The surface covered by this nanobody lay mostly on helices of an RNA polymerase sigma factor from Alicyclobacillus, and it mixed hydrophobic side chains with charged ones. All structures and outcomes described here were computed, and none was measured.

Target sequence, possibly a single domain: MDISMDAATATEHLFEQYKHEVYRYARYALGSSSEAEDVVQEVFIKVLRNWERFRGDSSPKTWLWTIVRSCIADRGRKRKRQRVEVEMNDNLDGYGSYHDTGTLEMEDSLRRLPQAHREVIVLRILQDWSVADTAQILDWSESKVKTTLHRAVTTLRKQMEDEEGRGSVHGLREH

Starting nanobody: QVQLQESGGGLVQPGGSLRLSCAASGTDSPIEWMGWYRQAPGKERELVASISDVGFTLYAESVEGRFTISRDNVKNTLYLQMNSLKPEDTAMYYCRDVMTDSWGQGTQVTVSS

Co-folded model of the target and the binder:
């Protein structure tokens, strides 16, 4: 991506390329389709407004993810100040029924993780970011990315083994 | 460090099958998350499938139902069974230890008549 593009062109390019990844990242964190869609809109409004200030210290994709994380953090703070009850089953708001419980179990498992563990798994495993880029997005050292990913995978593994003990089917897809 | 070696690539007709293998060496540590990735000419590398040490799997939508990832913990080997191959599956296939960001050298899969 050419950082010399004007803001409108750069925003359109980033939107077309990353809108689905941004949506999924927000959904893993918030558990609500409507909030994730709102985050997508807020993110790309901020991209449009701030593109001219982007100095190219990182890739446009890495910079985009700092904005994504900021938008999600703002919503987390607002939810905490207004209400402590969790709307984890927001999918009952008319979004239809789910037929693939494996996908819902994956999202639920990720949401139950500590934030740092969820973020590093999503970036490193689900979205295939490098250690270096993940470190830049999270503002961590590369050593911390590697160590935290190991701990996050261990936590996820223990969580899924507990669910297997109850007879649950974990993340299985058709072969 | 961890060394990954892919094998099993080749030329196959559409509808055919191949089984890729990735042997891991240079470590006694458990490899907690491994995956297969592919890169076609002129395209970015993409995830094909990944698997954790307890069997949690992820598949790209384009290969779901046709490809099966598995692992053999005794041999420390990762497998990809590829069935119903299409010309679109033509790519260099790479094995990766996701935890350490270590990559193999790749094995070529070519699907053509």
């Amino acid at each position: 991506m050419d950082i010399s593009m004007d803001a409108a062109t750069a925003t359109e390019h980033l939107f077309e390329q990353y809108k689905h990844e941004v949506y999924r990242y927000a959904r893993y964190a918030l558990g609500s389709s409507s909030e994730a869609e709102d985050v997508v809109q807020e993110v790309f409004i901020k991209v449009l407004r701030n593109w001219e200030r982007f100095r190219g210290d990182s890739s446009p994709k890495t910079w985009l993810w700092t904005i994504v994380r900021s938008c999600i953090a703002d919503r987390g703070r607002k939810r905490k100040r207004q209400r402590v009850e969790v709307e984890m089953n927001d999918n009952l708001d008319g979004y239809g029924s789910y037929h693939d419980t494996g996908t819902l179990e994956m999202e639920d498992s990720l949401r139950r993780l500590p934030q740092a563990h969820r973020e590093v798994i999503v970036l490193r495993i689900l979205q295939d970011w490098s250690v270096a880029d993940t470190a830049q997005i999270l503002d961590w050292s590369e050593s911390k990315v590697k160590t935290t990913l190991h701990r996050a995978v261990t936590t996820l593994r223990k969580q899924m083994e507990d669910e297997e003990g109850r007879g649950s089917v974990h993340g299985l897809r058709e072969h | 460090q961890v060394q990954l070696q892919e094998s099993g690539g080749g030329l196959v007709q559409p509808g055919g099958s191949l089984r890729l293998s990735c042997a891991a060496s240079g470590t006694d540590s458990p490899i907690e998350w491994m995956g297969w990735y592919r890169q076609a000419p002129g395209k970015e590398r993409e995830l094909v499938a990944s698997i954790s040490d307890v069997g949690f799997t992820l598949y790209a939508e384009s290969v779901e139902g046709r490809f099966t990832i598995s692992r053999d913990n005794v041999k420390n080997t990762l497998y990809l069974q590829m069935n119903s191959l299409k010309p679109e599956d033509t790519a260099m296939y790479y094995c990766r230890d996701v935890m350490t960001d270590s990559w193999g050298q790749g094995t070529q899969v070519t699907v053509s008549s």

Numbering ran sequentially along each chain, with no antibody scheme. At the start, the nanobody's Trp33 rested on target Ile125, Val153 and Leu156, while its Glu32 and Asp53 formed salt bridges with target Arg157. Each round was built on the running best and compared with it.

Round 1 put asparagine in place of Asp101 in CDR3, and the prediction stayed about level. The aspartate had leaned on target Val131, whereas the neutral amide only grazed target Arg124. The pose shifted, trading the salt bridge from binder Glu32 to target Arg157 for one from binder Glu44 to target Lys61. The starting design was retained.

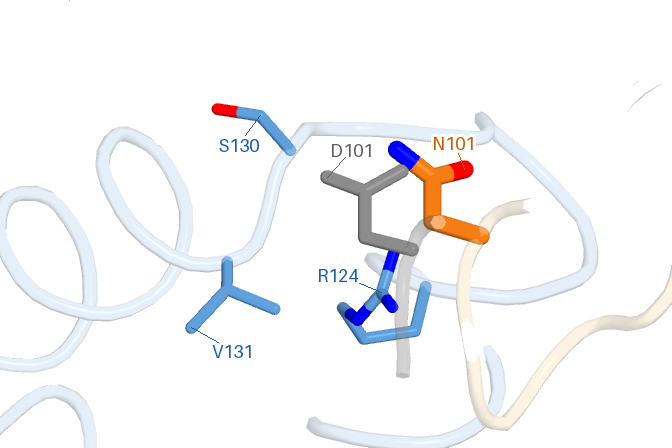
Asparagine (orange) in place of Asp101 (gray), with target Arg124, Ser130 and Val131 in blue. The close-ups each come from a single predicted structure, whose polar contacts are dashed; the text goes by what most predictions agree on, which may be fewer bonds.

Round 2 combined threonine in place of Ser50 with phenylalanine in place of Val54, both in CDR2, and came out ahead in the prediction. Serine had made no lasting contact, and threonine just brushed target Ile125. Valine had rested on target Arg157, while the larger ring also reached Leu156 and Met160. Wider hydrophobic coverage was a plausible cause, although neither swap was tested alone. Both were carried forward.

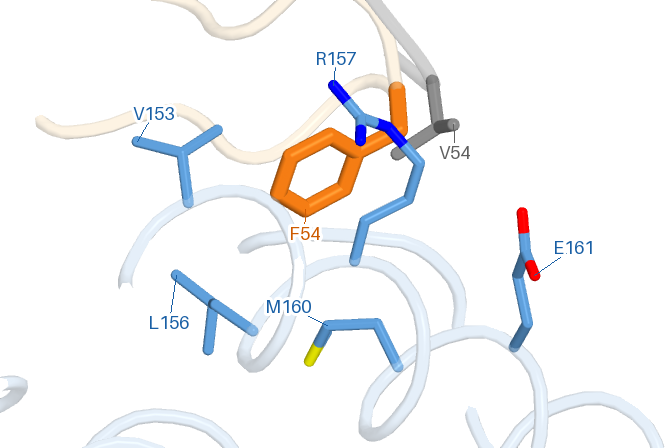
Phenylalanine in place of Val54, with target Val153, Leu156, Arg157 and Met160.

In round 3, serine in place of Asp53 in CDR2 was predicted to be tolerated, with no real change. The salt bridge to target Arg157 disappeared, and serine found no stable partner in the shifted pose. That charge pair therefore seemed dispensable, perhaps because binder Glu32 also paired with the arginine. The swap was not kept.

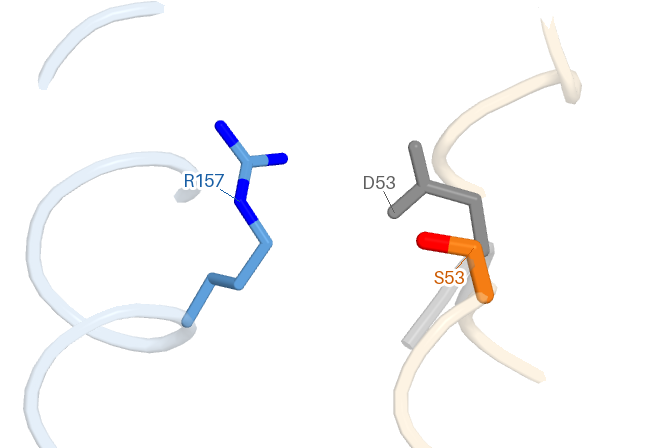
Serine in place of Asp53, with target Arg157.

Glutamate in place of Val98 in CDR3 left the prediction essentially unchanged in round 4. Both residues lay against target Ile125, but the backbone hydrogen bond to target Arg124 was lost. As the pose moved, binder Tyr37 gained a hydrogen bond to the backbone of target Ile125, possibly in compensation. The running best stood.

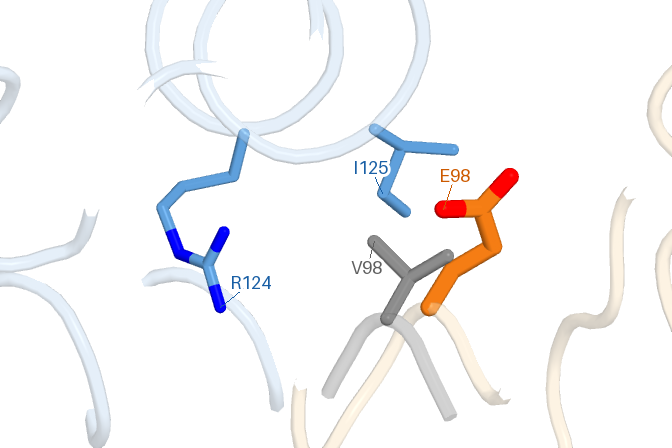
Glutamate in place of Val98, with target Arg124 and Ile125.

Round 5 tried proline in place of Tyr59 in CDR2 and gave a predicted gain. Tyrosine had only skimmed target Thr101, whereas proline settled against target Leu126 in a shifted pose. Binder Leu47 joined it there, and binder Thr50 closed onto target Ile125. The compact nonpolar ring may have let this face sit more snugly on the two aliphatic residues. Proline entered the running best.

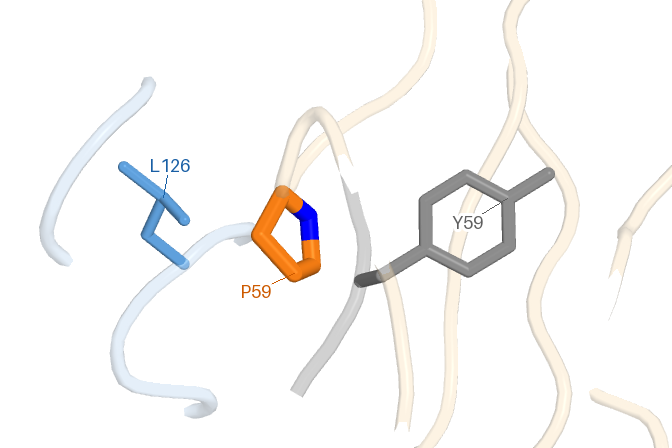
Proline in place of Tyr59 beside target Leu126, with the old binder laid onto the new pose.

Aspartate in place of Glu32 in CDR1, together with leucine in place of Phe54, brought a large predicted loss in round 6. Glutamate had bonded to target His150 and Arg157, and phenylalanine had covered target Leu156, Arg157 and Met160. The variant could not be placed reliably, so its contacts were unknown. Shorter reach at either position might have been responsible, and both swaps were dropped.

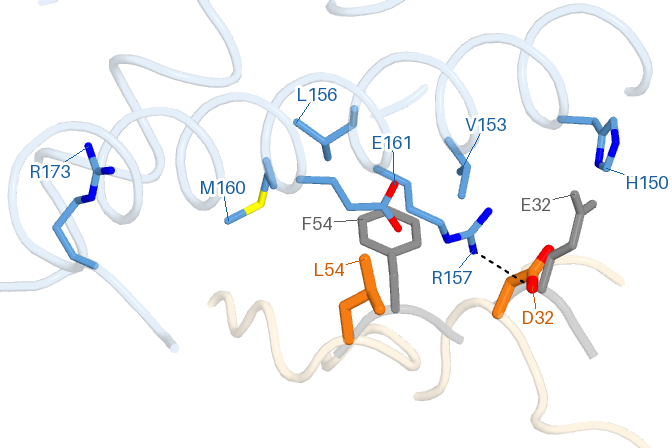
Aspartate in place of Glu32 and leucine in place of Phe54, with target His150, Leu156, Arg157 and Met160.

Round 7 paired glutamate in place of Phe54 with threonine in place of Met99 in CDR3, and it came out behind in the prediction. In a different pose, glutamate formed a salt bridge with target Arg157 but lacked the ring's packing. Threonine scarcely reached target Arg124, whereas methionine had lain across target Leu149, His150 and Val153. Either loss of nonpolar contact could have mattered, and neither swap was kept.

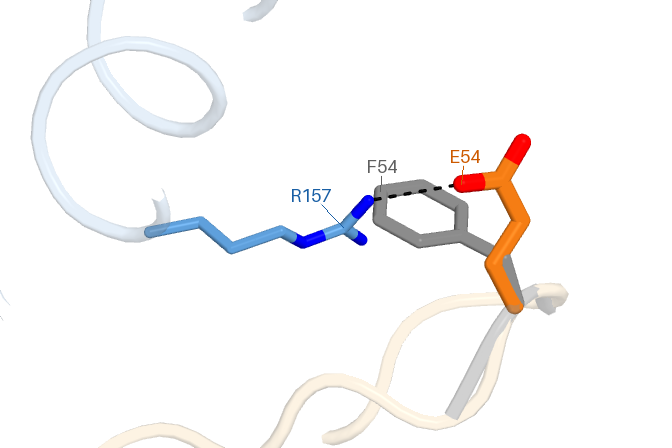
Glutamate in place of Phe54 near target Arg157, with the old binder laid onto the new pose.

In round 8, isoleucine in place of Leu58 in CDR2 was predicted to be damaging. The side chain still met target Met106 but moved from Ile125 to Leu126, while binder Pro59 lost its own contact with that target leucine. Branching nearer the backbone may have fitted poorly, though the contacts gave no clear cause. Leucine stayed.

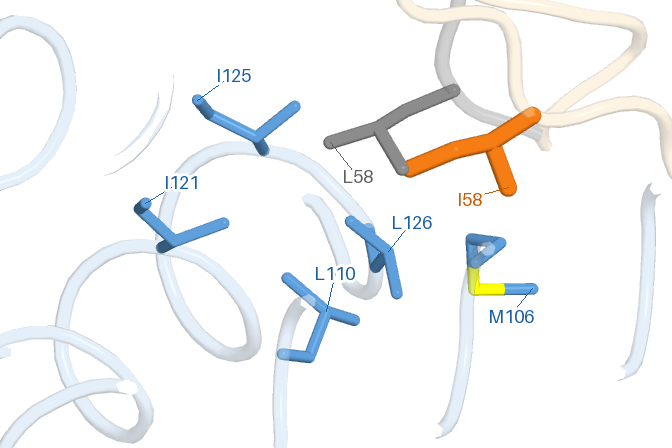
Isoleucine in place of Leu58, with target Met106, Ile125 and Leu126.

Tyrosine in place of Leu58 came out about even in the prediction in round 9. It too exchanged target Ile125 for Leu126 while keeping Met106, and it added a hydrogen bond to target Tyr28. Binder Pro59 again lost its packing, so that loss alone could hardly explain the isoleucine result. The new bond may have offset some cost, and the running best was unchanged.

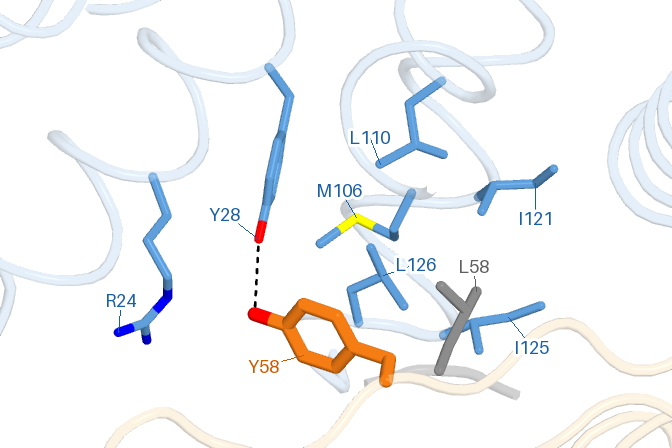
Tyrosine in place of Leu58, with target Tyr28, Met106, Ile125 and Leu126.

Round 10 placed threonine in place of Pro59, at a predicted loss. Threonine made no persistent contact where proline had met target Leu126, and binder Leu58 slipped off target Ile125 as the pose moved. Like the earlier comparison with tyrosine, this suggested that proline's shape or backbone rigidity suited the site. Proline remained.

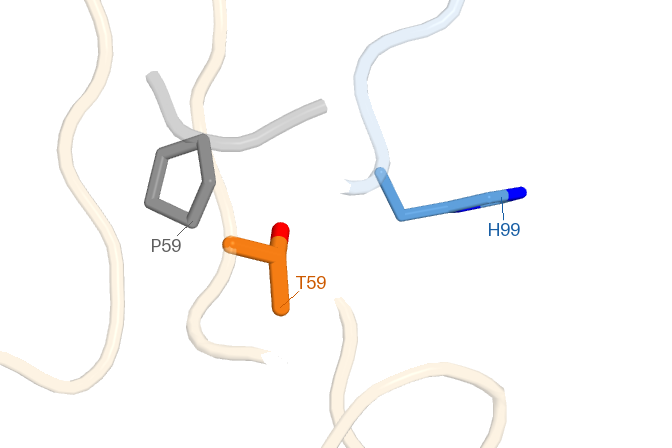
Threonine in place of Pro59, with target His99 and the old binder laid onto the new pose.

Proline in place of Arg96 in CDR3 was predicted to be advantageous in round 11. Arginine had formed a salt bridge with target Asp128 but had also held its positive charge near target Arg124. Proline had no regular partner, yet in the shifted pose binder Tyr37 hydrogen-bonded to the backbone of target Ile125, and binder Glu44 to target Tyr18. Relief of repulsion or better seating of the framework may have outweighed the lost bridge. This became the running best.

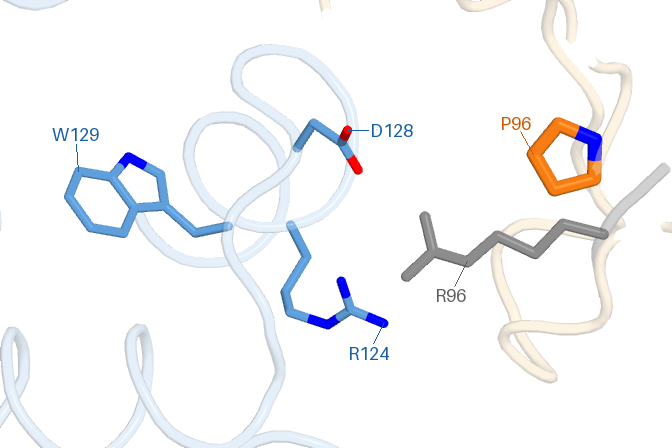
Proline in place of Arg96, with target Arg124, Asp128 and Trp129.

Round 12 joined leucine in place of Phe56 in CDR2 with threonine in place of Met99 and fell far behind in the prediction. Leucine preserved the ring's contacts with target Met106, Leu156 and Met160 but missed Leu110. Threonine again gave up target Leu149, His150 and Val153 for a glancing touch on Arg124. Both swaps reduced hydrophobic coverage, so the blame could not be divided, and both were discarded.

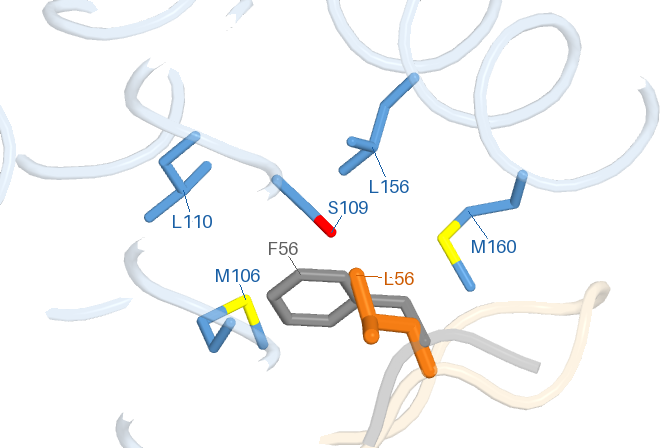
Leucine in place of Phe56, with target Met106, Leu110, Leu156 and Met160.

With leucine in place of Glu32, round 13 produced a large predicted loss. Leucine lay against target His150 and Val153 but could not replace glutamate's salt bridge to Arg157. An acid seemed better suited beside that positive charge, although the bridge had lapsed harmlessly in round 1 and was probably not the whole explanation. Glutamate was retained.

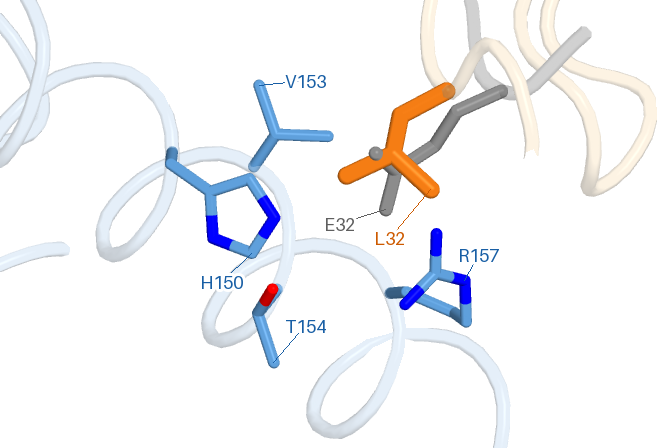
Leucine in place of Glu32, with target His150, Val153 and Arg157.

In round 14, leucine in place of Asp53 was predicted to be severely damaging. The salt bridge to target Arg157 vanished with no replacement, but serine had lost it without penalty. Here the shifted pose also separated binder Phe54 from target Val153 and binder Phe56 from target Leu110. A bulkier, nonpolar residue apparently disturbed its neighbours, and the swap was rejected.

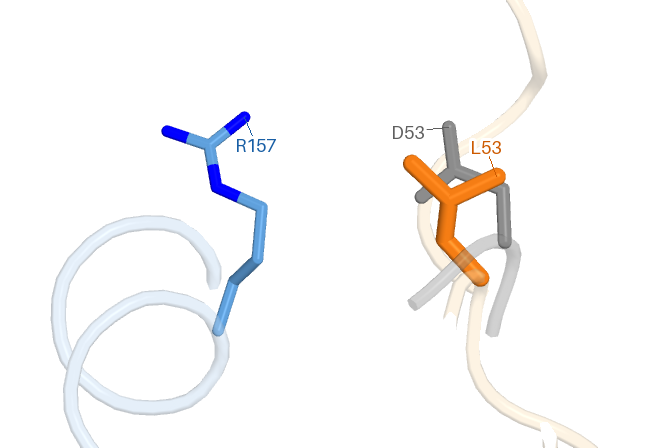
Leucine in place of Asp53, with target Arg157.

Aspartate in place of Phe54 came out far behind in the prediction in round 15. The ring had by now spanned target Val153, Leu156, Arg157 and Met160. Aspartate held only the arginine, forming a salt bridge while approaching the like charge of target Glu161. This single swap suggested that a charge pair could not substitute for broad hydrophobic packing here. Phenylalanine stayed.

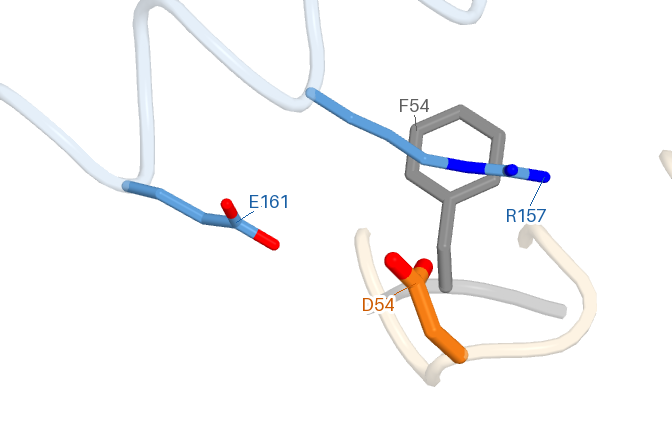
Aspartate in place of Phe54 near target Arg157 and Glu161, with the old binder laid onto the new pose.

Round 16 tested tryptophan in place of Met99, and the result was a predicted loss. Both side chains lay on target Leu149, His150 and Val153, so those contacts did not explain the difference. Flexible methionine may simply have followed the helix surface better than a rigid ring, and it was kept.

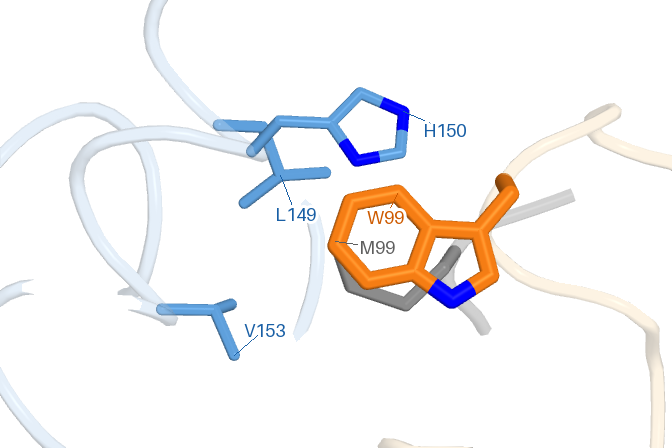
Tryptophan in place of Met99, with target Leu149, His150 and Val153.

The overall best was the design from round 11, which came out far ahead of the start in the prediction. It carried threonine in place of Ser50, phenylalanine in place of Val54, and prolines in place of Tyr59 and Arg96.

Final nanobody: QVQLQESGGGLVQPGGSLRLSCAASGTDSPIEWMGWYRQAPGKERELVATISDFGFTLPAESVEGRFTISRDNVKNTLYLQMNSLKPEDTAMYYCPDVMTDSWGQGTQVTVSS

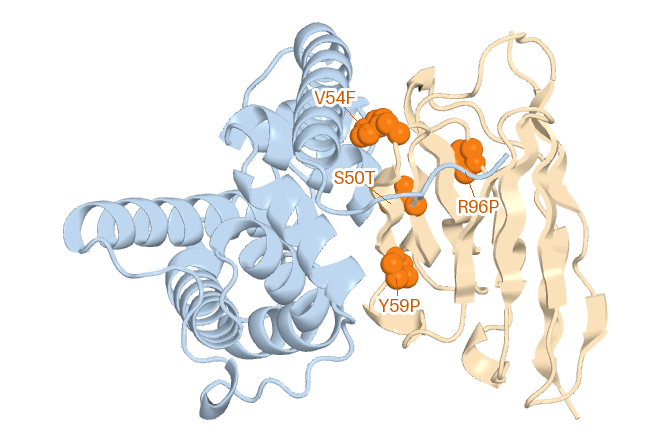
The whole final complex, with the target pale blue, the binder pale orange and the side chains that differ from the start as orange spheres.

The predictions favored a binder that spread hydrophobic side chains over the target's helices. The nanobody's aromatic Trp33, Phe54 and Phe56 together covered target Met106, Leu110, Ile125, Val153, Leu156 and Met160, while its flexible Met99 lay over target Leu149, His150 and Val153. Binder Tyr37, Leu47, Thr50 and Leu58 gathered around target Ile125 and Leu126, and prolines at binder positions 59 and 96 seemed to help through the overall seating. Beside target Arg157, the preference was for glutamate at binder position 32 and a small polar residue at 53. The binder changes that the predictions argued against were leucine at 32 or 53, an acid at 54, isoleucine at 58, threonine at 59 and tryptophan at 99. Aspartate at 32, leucine at 54 or 56 and threonine at 99 also deserved caution, though each was tried only alongside another swap.